# Editing a minibinder against a HEPN domain protein

The surface this binder covers is mostly helical, a nonpolar patch bordered by arginines and a histidine-bearing loop. It belongs to a HEPN domain-containing protein from Umezawaea. All structures and outcomes here are computed predictions, and none comes from an assay.

Target: MNDRNVLDRLAHVERMLSDARTLDGVRVRCGAWLLRTTLERAVVALCAARCGPNGSMHAMLLSLPRYLDDDVAEDTAQLWHALCRAAHHHDYEIAPTVDELRGWHCDTARLADALLAELPDLLPRPRVEAGSRRRG

Starting design, 73 residues: DVEAAMELLEFIFEDLMEMIENNGVGPKEAIRELREMFRKMLRMIRKGNKNKKKVIKKAMRMLLRFMDRYFPW

Predicted starting complex, target first:
């Protein structure tokens, strides 16, 4: 996982929000899905860096307090659950609002940044593996 | 606007391809279904001469249904 992939997803949602007067339930669901996968990729990246991805997203979210402030870990889990509900929203349910998507976008950006900041190496794999050659 | 929506569709398509390959969601059949669906969406958008925005919305709905089927969490 690299921060460019996270930035690209956040940028797509930001573009959707800038034209919010034309957003419909379908596009809000697409936005929520992008935010969910952004958060998921950051969580998977952190868990993989620490002790390997271990089973489901739910299991990985439960492990986050081992690496993060309890508040950050709790916020991440709560946001993920909210985004899951929003991404699978059926037409006959009350759709998420643009304001909800905007809040989720802000929260996802903050939490993904906190998760990626705990990675030992955020750069893409174009260089030699960390710690194998004269890394100090 | 239409260009930005097309960029979003292409991004979601490529993201789904990566997720299927990396997450082991249904093997060749899921990837084949995704590719066929994307080809269909591109044909619909090219043919949607007067209402591309509405056709793109329909294409996004098709992708969401695919995601619900293969990423149900």
């Amino acid at each position: 996982m690299n921060d460019r992939n996270v930035l690209d997803r956040l940028a797509h949602v930001e573009r959707m929000l800038s034209d919010a007067r034309t957003l419909d339930g379908v596009r809000v669901r697409c936005g929520a899905w992008l935010l969910r996968t952004t958060l998921e990729r950051a969580v998977v990246a952190l868990c993989a860096a620490r002790c390997g991805p271990n089973g489901s997203m739910h299991a990985m979210l439960l492990s986050l307090p081992r690496y993060l402030d309890d508040d950050v870990a709790e916020d991440t889990a709560q946001l993920w659950h909210a985004l899951c509900r929003a991404a699978h929203h059926h037409d006959y349910e009350i759709a998420p609002t643009v304001d909800e998507l905007r809040g989720w976008h802000c929260d996802t950006a903050r939490l993904a940044d906190a998760l990626l900041a705990e990675l030992p190496d955020l750069l893409p794999r174009p260089r030699v593996e960390a710690g194998s050659r004269r890394r100090g | 606007d239409v260009e930005a929506a097309m960029e979003l569709l292409e991004f979601i398509f490529e993201d789904l391809m990566e997720m299927i390959e990396n997450n082991g969601v249904g093997p060749k059949e899921a990837i084949r279904e995704l590719r066929e669906m994307f080809r269909k969406m591109l044909r619909m958008i090219r043919k949607g001469n007067k209402n591309k925005k509405k056709v793109i919305k329909k294409a996004m709905r098709m992708l969401l249904r695919f995601m619900d089927r293969y990423f149900p969490w």

At the start, the binder's helix 1 lies across target Leu34 and Trp33 and forms salt bridges with Arg9, Arg15 and Arg41. Helix 3 covers target Val26 and Cys30, and the loop after it approaches Arg36 and His88. Each trial alters the working design, the best one so far.

## Trial 1: E36R

The binder with E36R is predicted to match the working design, so the edit is not kept. Position 36 sits on binder helix 2, where neither glutamate nor arginine holds a steady target contact. That probably explains why a charge reversal matters so little.

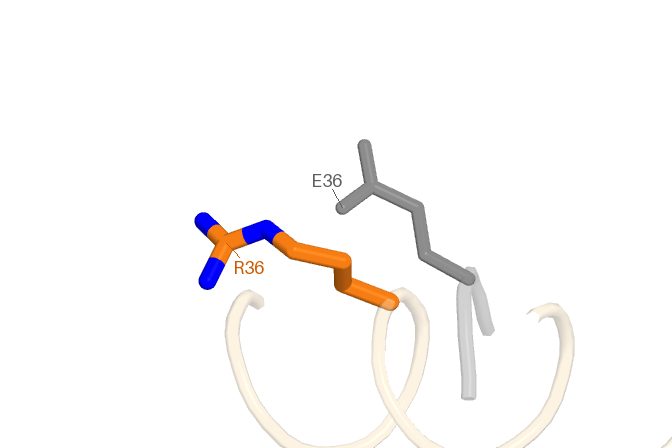
E36R has no target residue near enough to draw; close-ups show the old side chain in gray, the new in orange and target residues in blue. Each close-up shows one of several predicted models, with close polar atoms joined by dashes; the description keeps to bonds found in a majority of the models.

## Trial 2: D15A, L64E, D68M

Against the target, D15A, L64E and D68M make for a far worse predicted binder. The variant has no reliable pose, so only the old contacts can guide us. Binder Asp15 pairs with target Arg9 and Arg41, Leu64 rests on Val26, Arg29 and Cys30, and Asp68 hydrogen-bonds to His88. Any of these could be the costly one to replace.

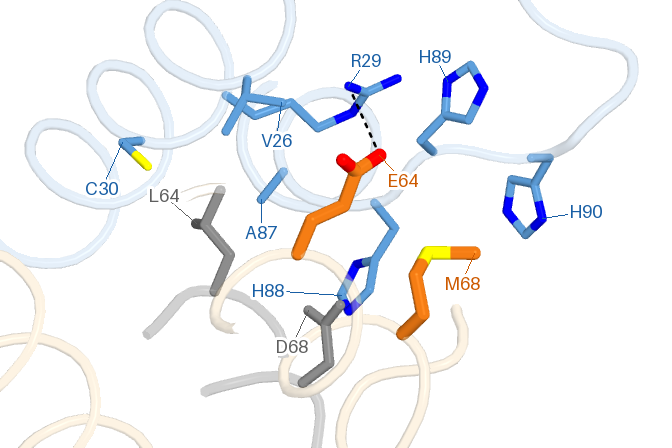
L64E and D68M, with target Val26, Arg29, Cys30 and His88.

## Trial 3: A4Q, M19S, L64R

For the A4Q, M19S, L64R variant, predicted affinity declines sharply, and its placement is uncertain. Binder Ala4 has no steady contact, but Met19 covers target Trp33 and Thr37. Serine is small and polar, and arginine puts a charge in place of Leu64, so lost nonpolar packing is a plausible cause.

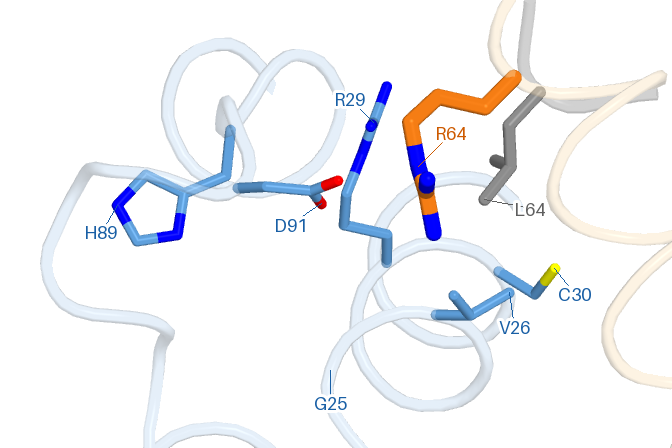
L64R laid onto the earlier design's pose, with target Val26, Arg29 and Cys30.

## Trial 4: L64Y

L64Y seems to diminish predicted affinity, and no dependable pose emerges. This edit isolates position 64 on binder helix 3. A rigid, hydroxyl-tipped ring may be too bulky for the space leucine fills against target Val26, Arg29 and Cys30.

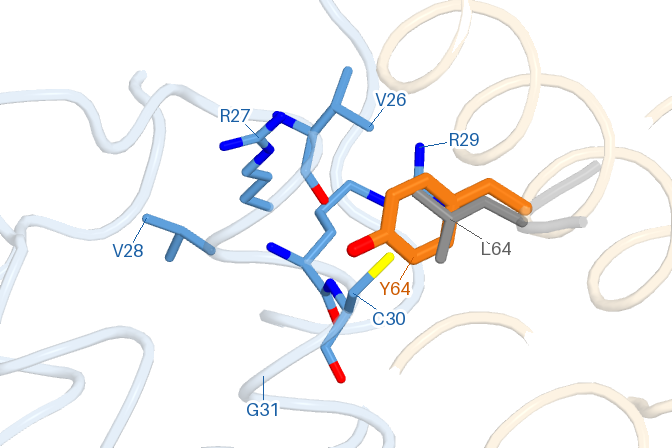
L64Y laid onto the earlier design's pose, with target Val26, Arg29 and Cys30.

## Trial 5: E7W, L16I, F71Q

The binder with E7W, L16I and F71Q underperforms the working design in prediction, and its pose is unresolved. Tryptophan cannot make binder Glu7's salt bridge to target Arg15, isoleucine reshapes Leu16's contact with Trp33, and glutamine replaces a phenylalanine that only grazes Arg36 and His88. Their separate effects are unknown.

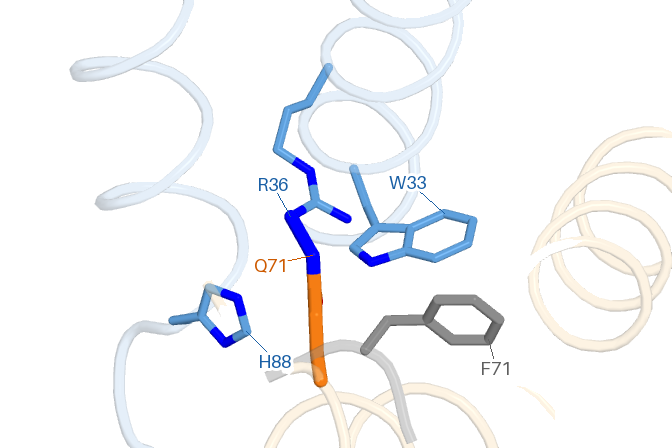
F71Q, with target Trp33, Arg36 and His88.

## Trial 6: R61V

R61V makes for an essentially unchanged predicted binder. Arginine and valine both lean on target Val26 from helix 3, suggesting that this contact needs some hydrocarbon but no positive charge. Arg61 stays.

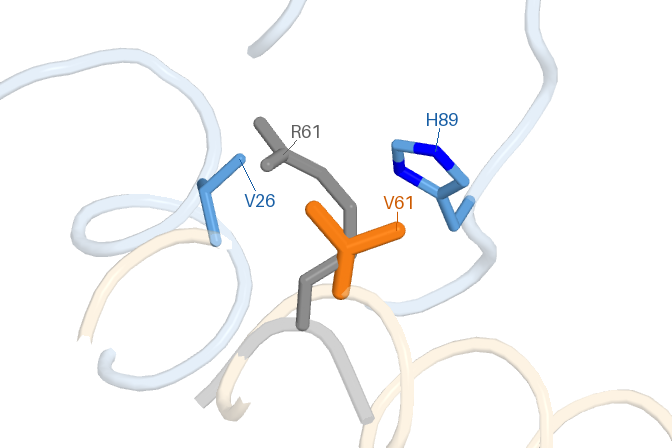
R61V, with target Val26 and His89.

## Trial 7: M19V, L64K, D68F

For the M19V, L64K, D68F variant, computed affinity falls steeply, with no trustworthy pose. Valine has less reach than methionine toward target Trp33, lysine brings charge to the Val26 and Cys30 patch, and phenylalanine cannot reproduce aspartate's hydrogen bond to His88. The Leu64 edit is a suspect, though it is not isolated.

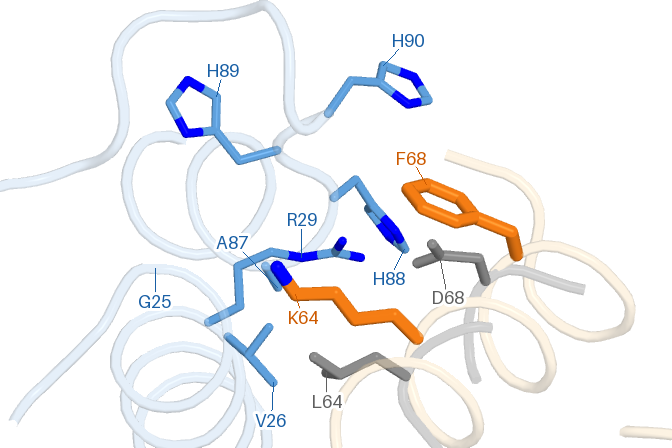
L64K and D68F laid onto the earlier design's pose, with target Val26, Arg29 and His88.

## Trial 8: L64A

L64A seems to diminish predicted affinity greatly, leaving the binder without a settled position. Alanine is nonpolar and suits a helix, but is probably too short to cover target Val26 and Cys30. Read alongside the tyrosine result, this suggests that the site depends on leucine's size and shape.

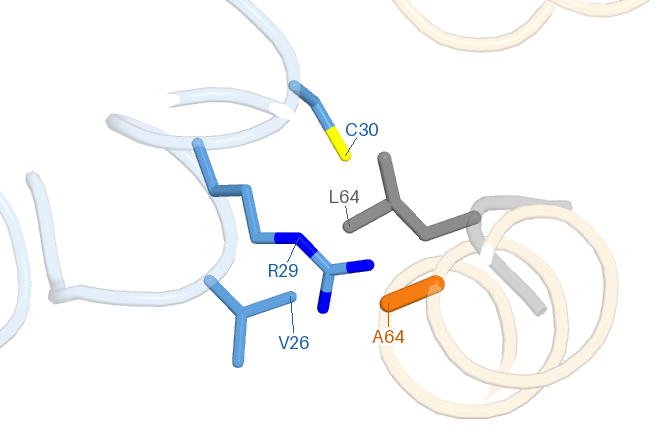
L64A, with target Val26, Arg29 and Cys30.

## Trial 9: F71D

The binder with F71D is predicted to outbind the working design by a wide margin, and replaces it. Where phenylalanine merely brushes target Arg36 and His88, aspartate forms a salt bridge with the arginine and both hydrogen-bonds to and packs against the histidine. A short carboxylate likely complements these polar neighbours much better than a benzene ring.

Other contacts shift too. Binder Asp68 loses its hydrogen bond to target His88 and Leu64 slips off Val26, while Glu7 gains a hydrogen bond to His12, Leu8 reaches Cys30 and Glu14 pairs with Arg9.

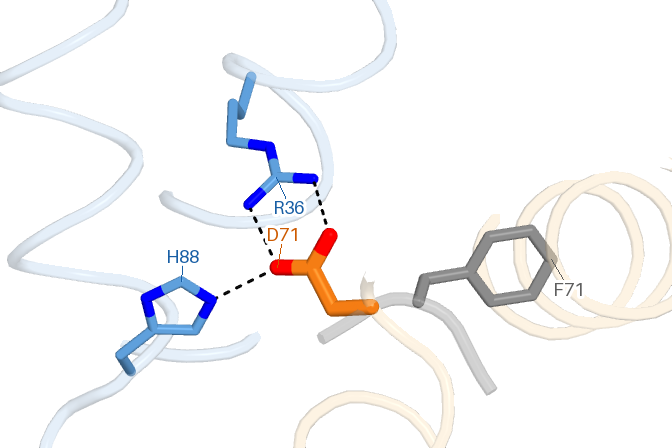
F71D, with target Arg36 and His88.

## Trial 10: E7F

E7F makes for about the same predicted binding and is set aside. On helix 1, phenylalanine still packs on target His12 but gives up glutamate's hydrogen bond to it and the salt bridge to Arg15. Those bonds may be worth little, or new packing, such as binder Ala4 against Arg15, may compensate.

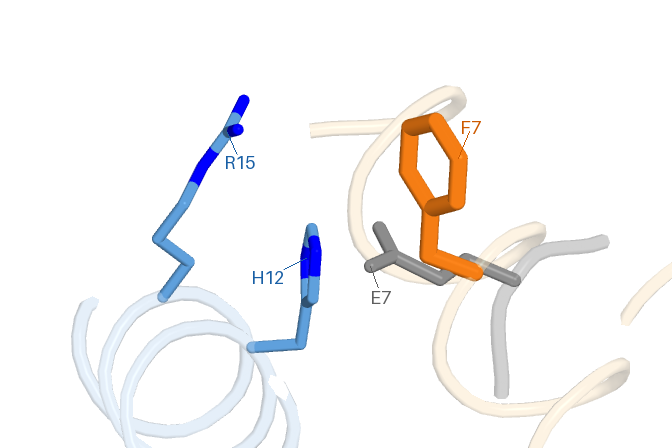
E7F, with target His12 and Arg15.

## Trial 11: L8S

For the L8S variant, predicted affinity holds steady. Binder Leu8 packs on target His12, Met16 and Cys30, whereas serine offers a hydrogen bond to His12, which Glu7 stops making. The contacts do not explain why losing this packing costs so little. Leu8 is retained.

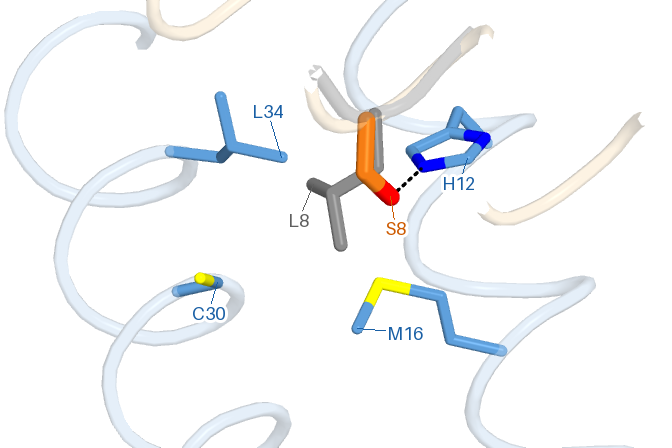
L8S, with target His12, Met16 and Cys30.

## Trial 12: R61L

R61L seems to leave predicted affinity intact, and the working design stands. Leucine touches target Val26 just as arginine and valine do, further evidence that this position is tolerant.

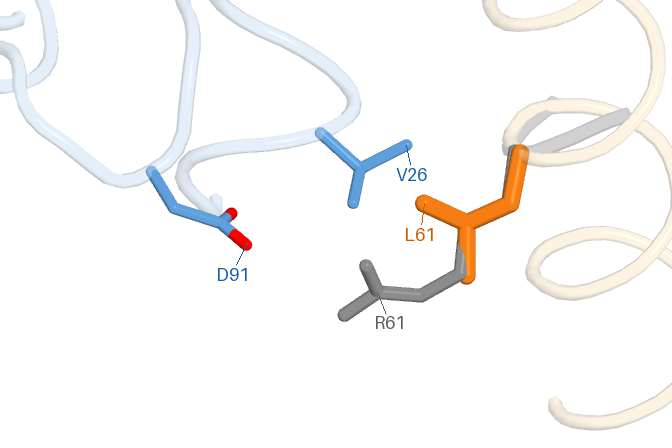
R61L, with target Val26 and Asp91.

## Trial 13: F11Y, D15E, M67R

The binder with F11Y, D15E and M67R roughly matches the working design in prediction and is not adopted. Binder Tyr11 preserves the ring's packing on target Arg9, His12 and Leu34 and hydrogen-bonds to Asp8. Glu15 keeps the Arg9 salt bridge and packs on Trp33 and Leu34, but loses Arg41 and Thr37. Arg67 lies on Trp33, as methionine does, and adds a hydrogen bond to the backbone of Ala87. Each edit preserves part of the old role, though gains could be masking losses.

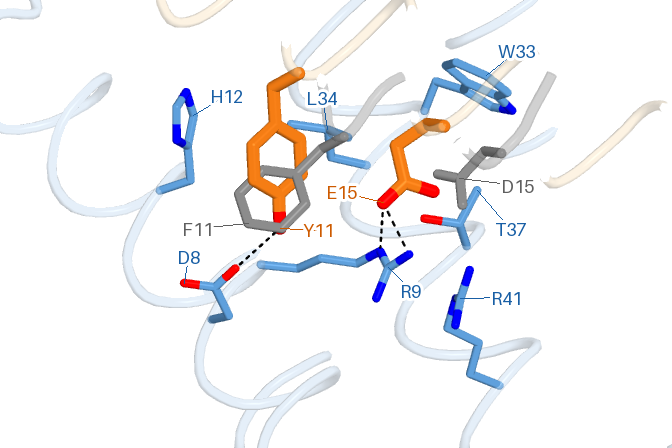
F11Y and D15E, with target Asp8, Arg9, His12, Trp33 and Arg41.

## Trial 14: M60L, M67I, W73N

M60L, M67I and W73N make for a better predicted binder, and all are carried forward. Binder Leu60 keeps methionine's contact with target Cys30 but lets go of Val26 and Arg27, while Ile67 stays on Trp33. In the loop, Trp73 spans target Ser56, Met57, His58 and Trp80, and the smaller Asn73 touches only Trp80.

Elsewhere, binder Asp71 gains a hydrogen bond to target Trp33 and Asp15 packs on that ring, while salt bridges from Glu14 to Arg41 and Asp68 to Arg29 disappear. Branched side chains, less flexible than methionine, or a slimmer loop might seat the binder better, but no single edit can take the credit.

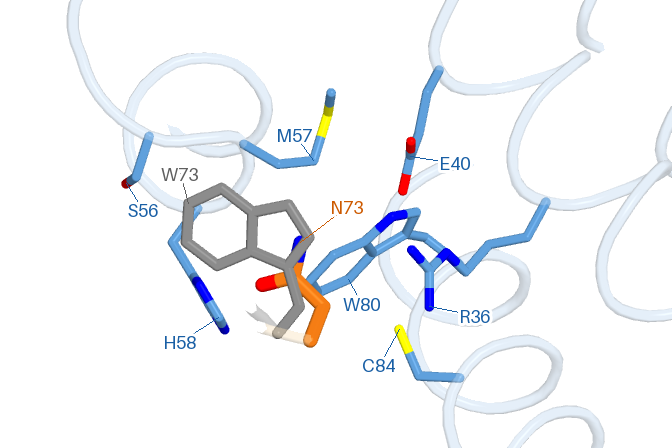
W73N, with target Ser56, Met57, His58 and Trp80.

## Trial 15: E7K

For the E7K variant, computed affinity holds steady, so Glu7 remains. Lysine packs on target His12 without the Arg15 salt bridge, and the backbones of binder Ala4 and Leu8 take over hydrogen bonding to His12. As with phenylalanine, the negative charge here appears dispensable.

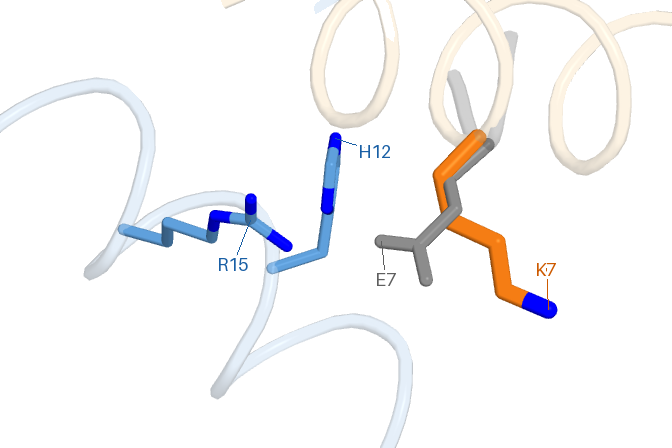
E7K, with target His12 and Arg15.

## Trial 16: E7H, K57R, D71W

E7H, K57R and D71W together seem to diminish predicted affinity severely, and are dropped. Binder His7 still packs on target His12, like the tolerated replacements there. Arg57 keeps lysine's salt bridge to Asp24 but leaves Val26. Trp71 forfeits the Arg36 salt bridge and the Trp33 hydrogen bond, holding His88 only through a backbone hydrogen bond. Binder Asp15 also comes off Trp33, and Asn73 off Trp80. Given trial 9, losing Asp71 is the likeliest cause, although it is not isolated here.

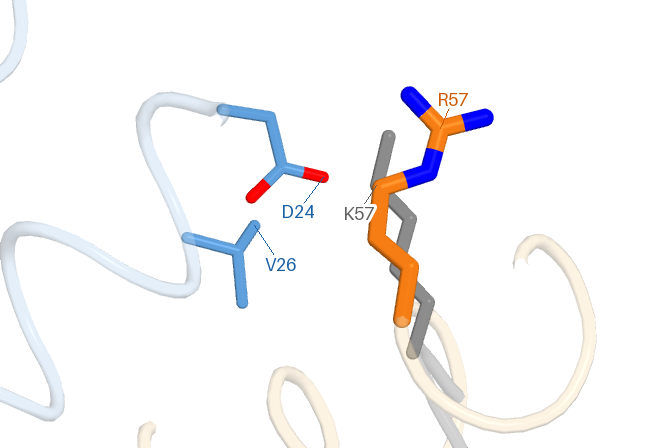
K57R, with target Asp24 and Val26.

## The design with M60L, M67I, F71D and W73N

The best design overall comes from trial 14. It is predicted to bind far better than the start, with a confidently modelled interface.

Final sequence: DVEAAMELLEFIFEDLMEMIENNGVGPKEAIRELREMFRKMLRMIRKGNKNKKKVIKKALRMLLRFIDRYDPN

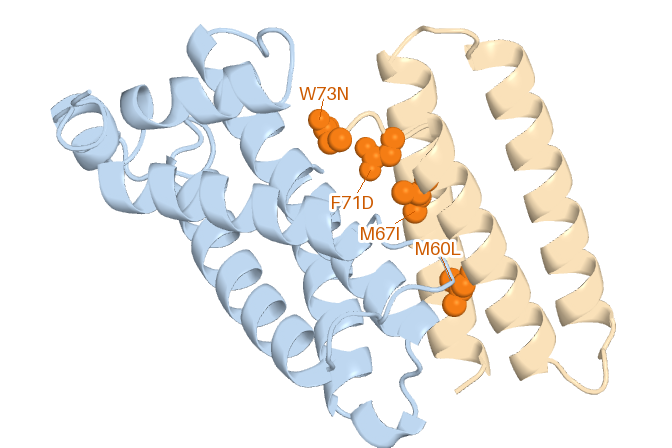
The whole final complex, with the target pale blue, the binder pale orange and side chains that differ from the start as orange spheres.

## What this target wants from a binder

The predictions most clearly favor aspartate at binder position 71, facing target Arg36, His88 and Trp33, and leucine at 64, against Val26, Arg29 and Cys30. They argue against a large aromatic at 71 and against shrinking or enlarging Leu64. Charged residues at 64 also fare badly, though only tested alongside other edits.

Around these anchors, the favored design covers target Cys30 and Trp33 with binder Ile12, Leu16, Met19, Leu60 and Ile67, and places Phe11 against His12 and Leu34. Acidic residues at binder positions 14, 15 and 18 meet target Arg9 and Arg41, Lys57 pairs with Asp24, and Asn73 touches Trp80. None of these binder positions is tested alone, so their individual importance is less certain.

Binder positions 7, 8, 36 and 61 accept the single edits tried with little predicted change. The predictions favor preserving the close nonpolar fit on helix 3 and meeting the target's Arg36 and His88 with a short acidic side chain.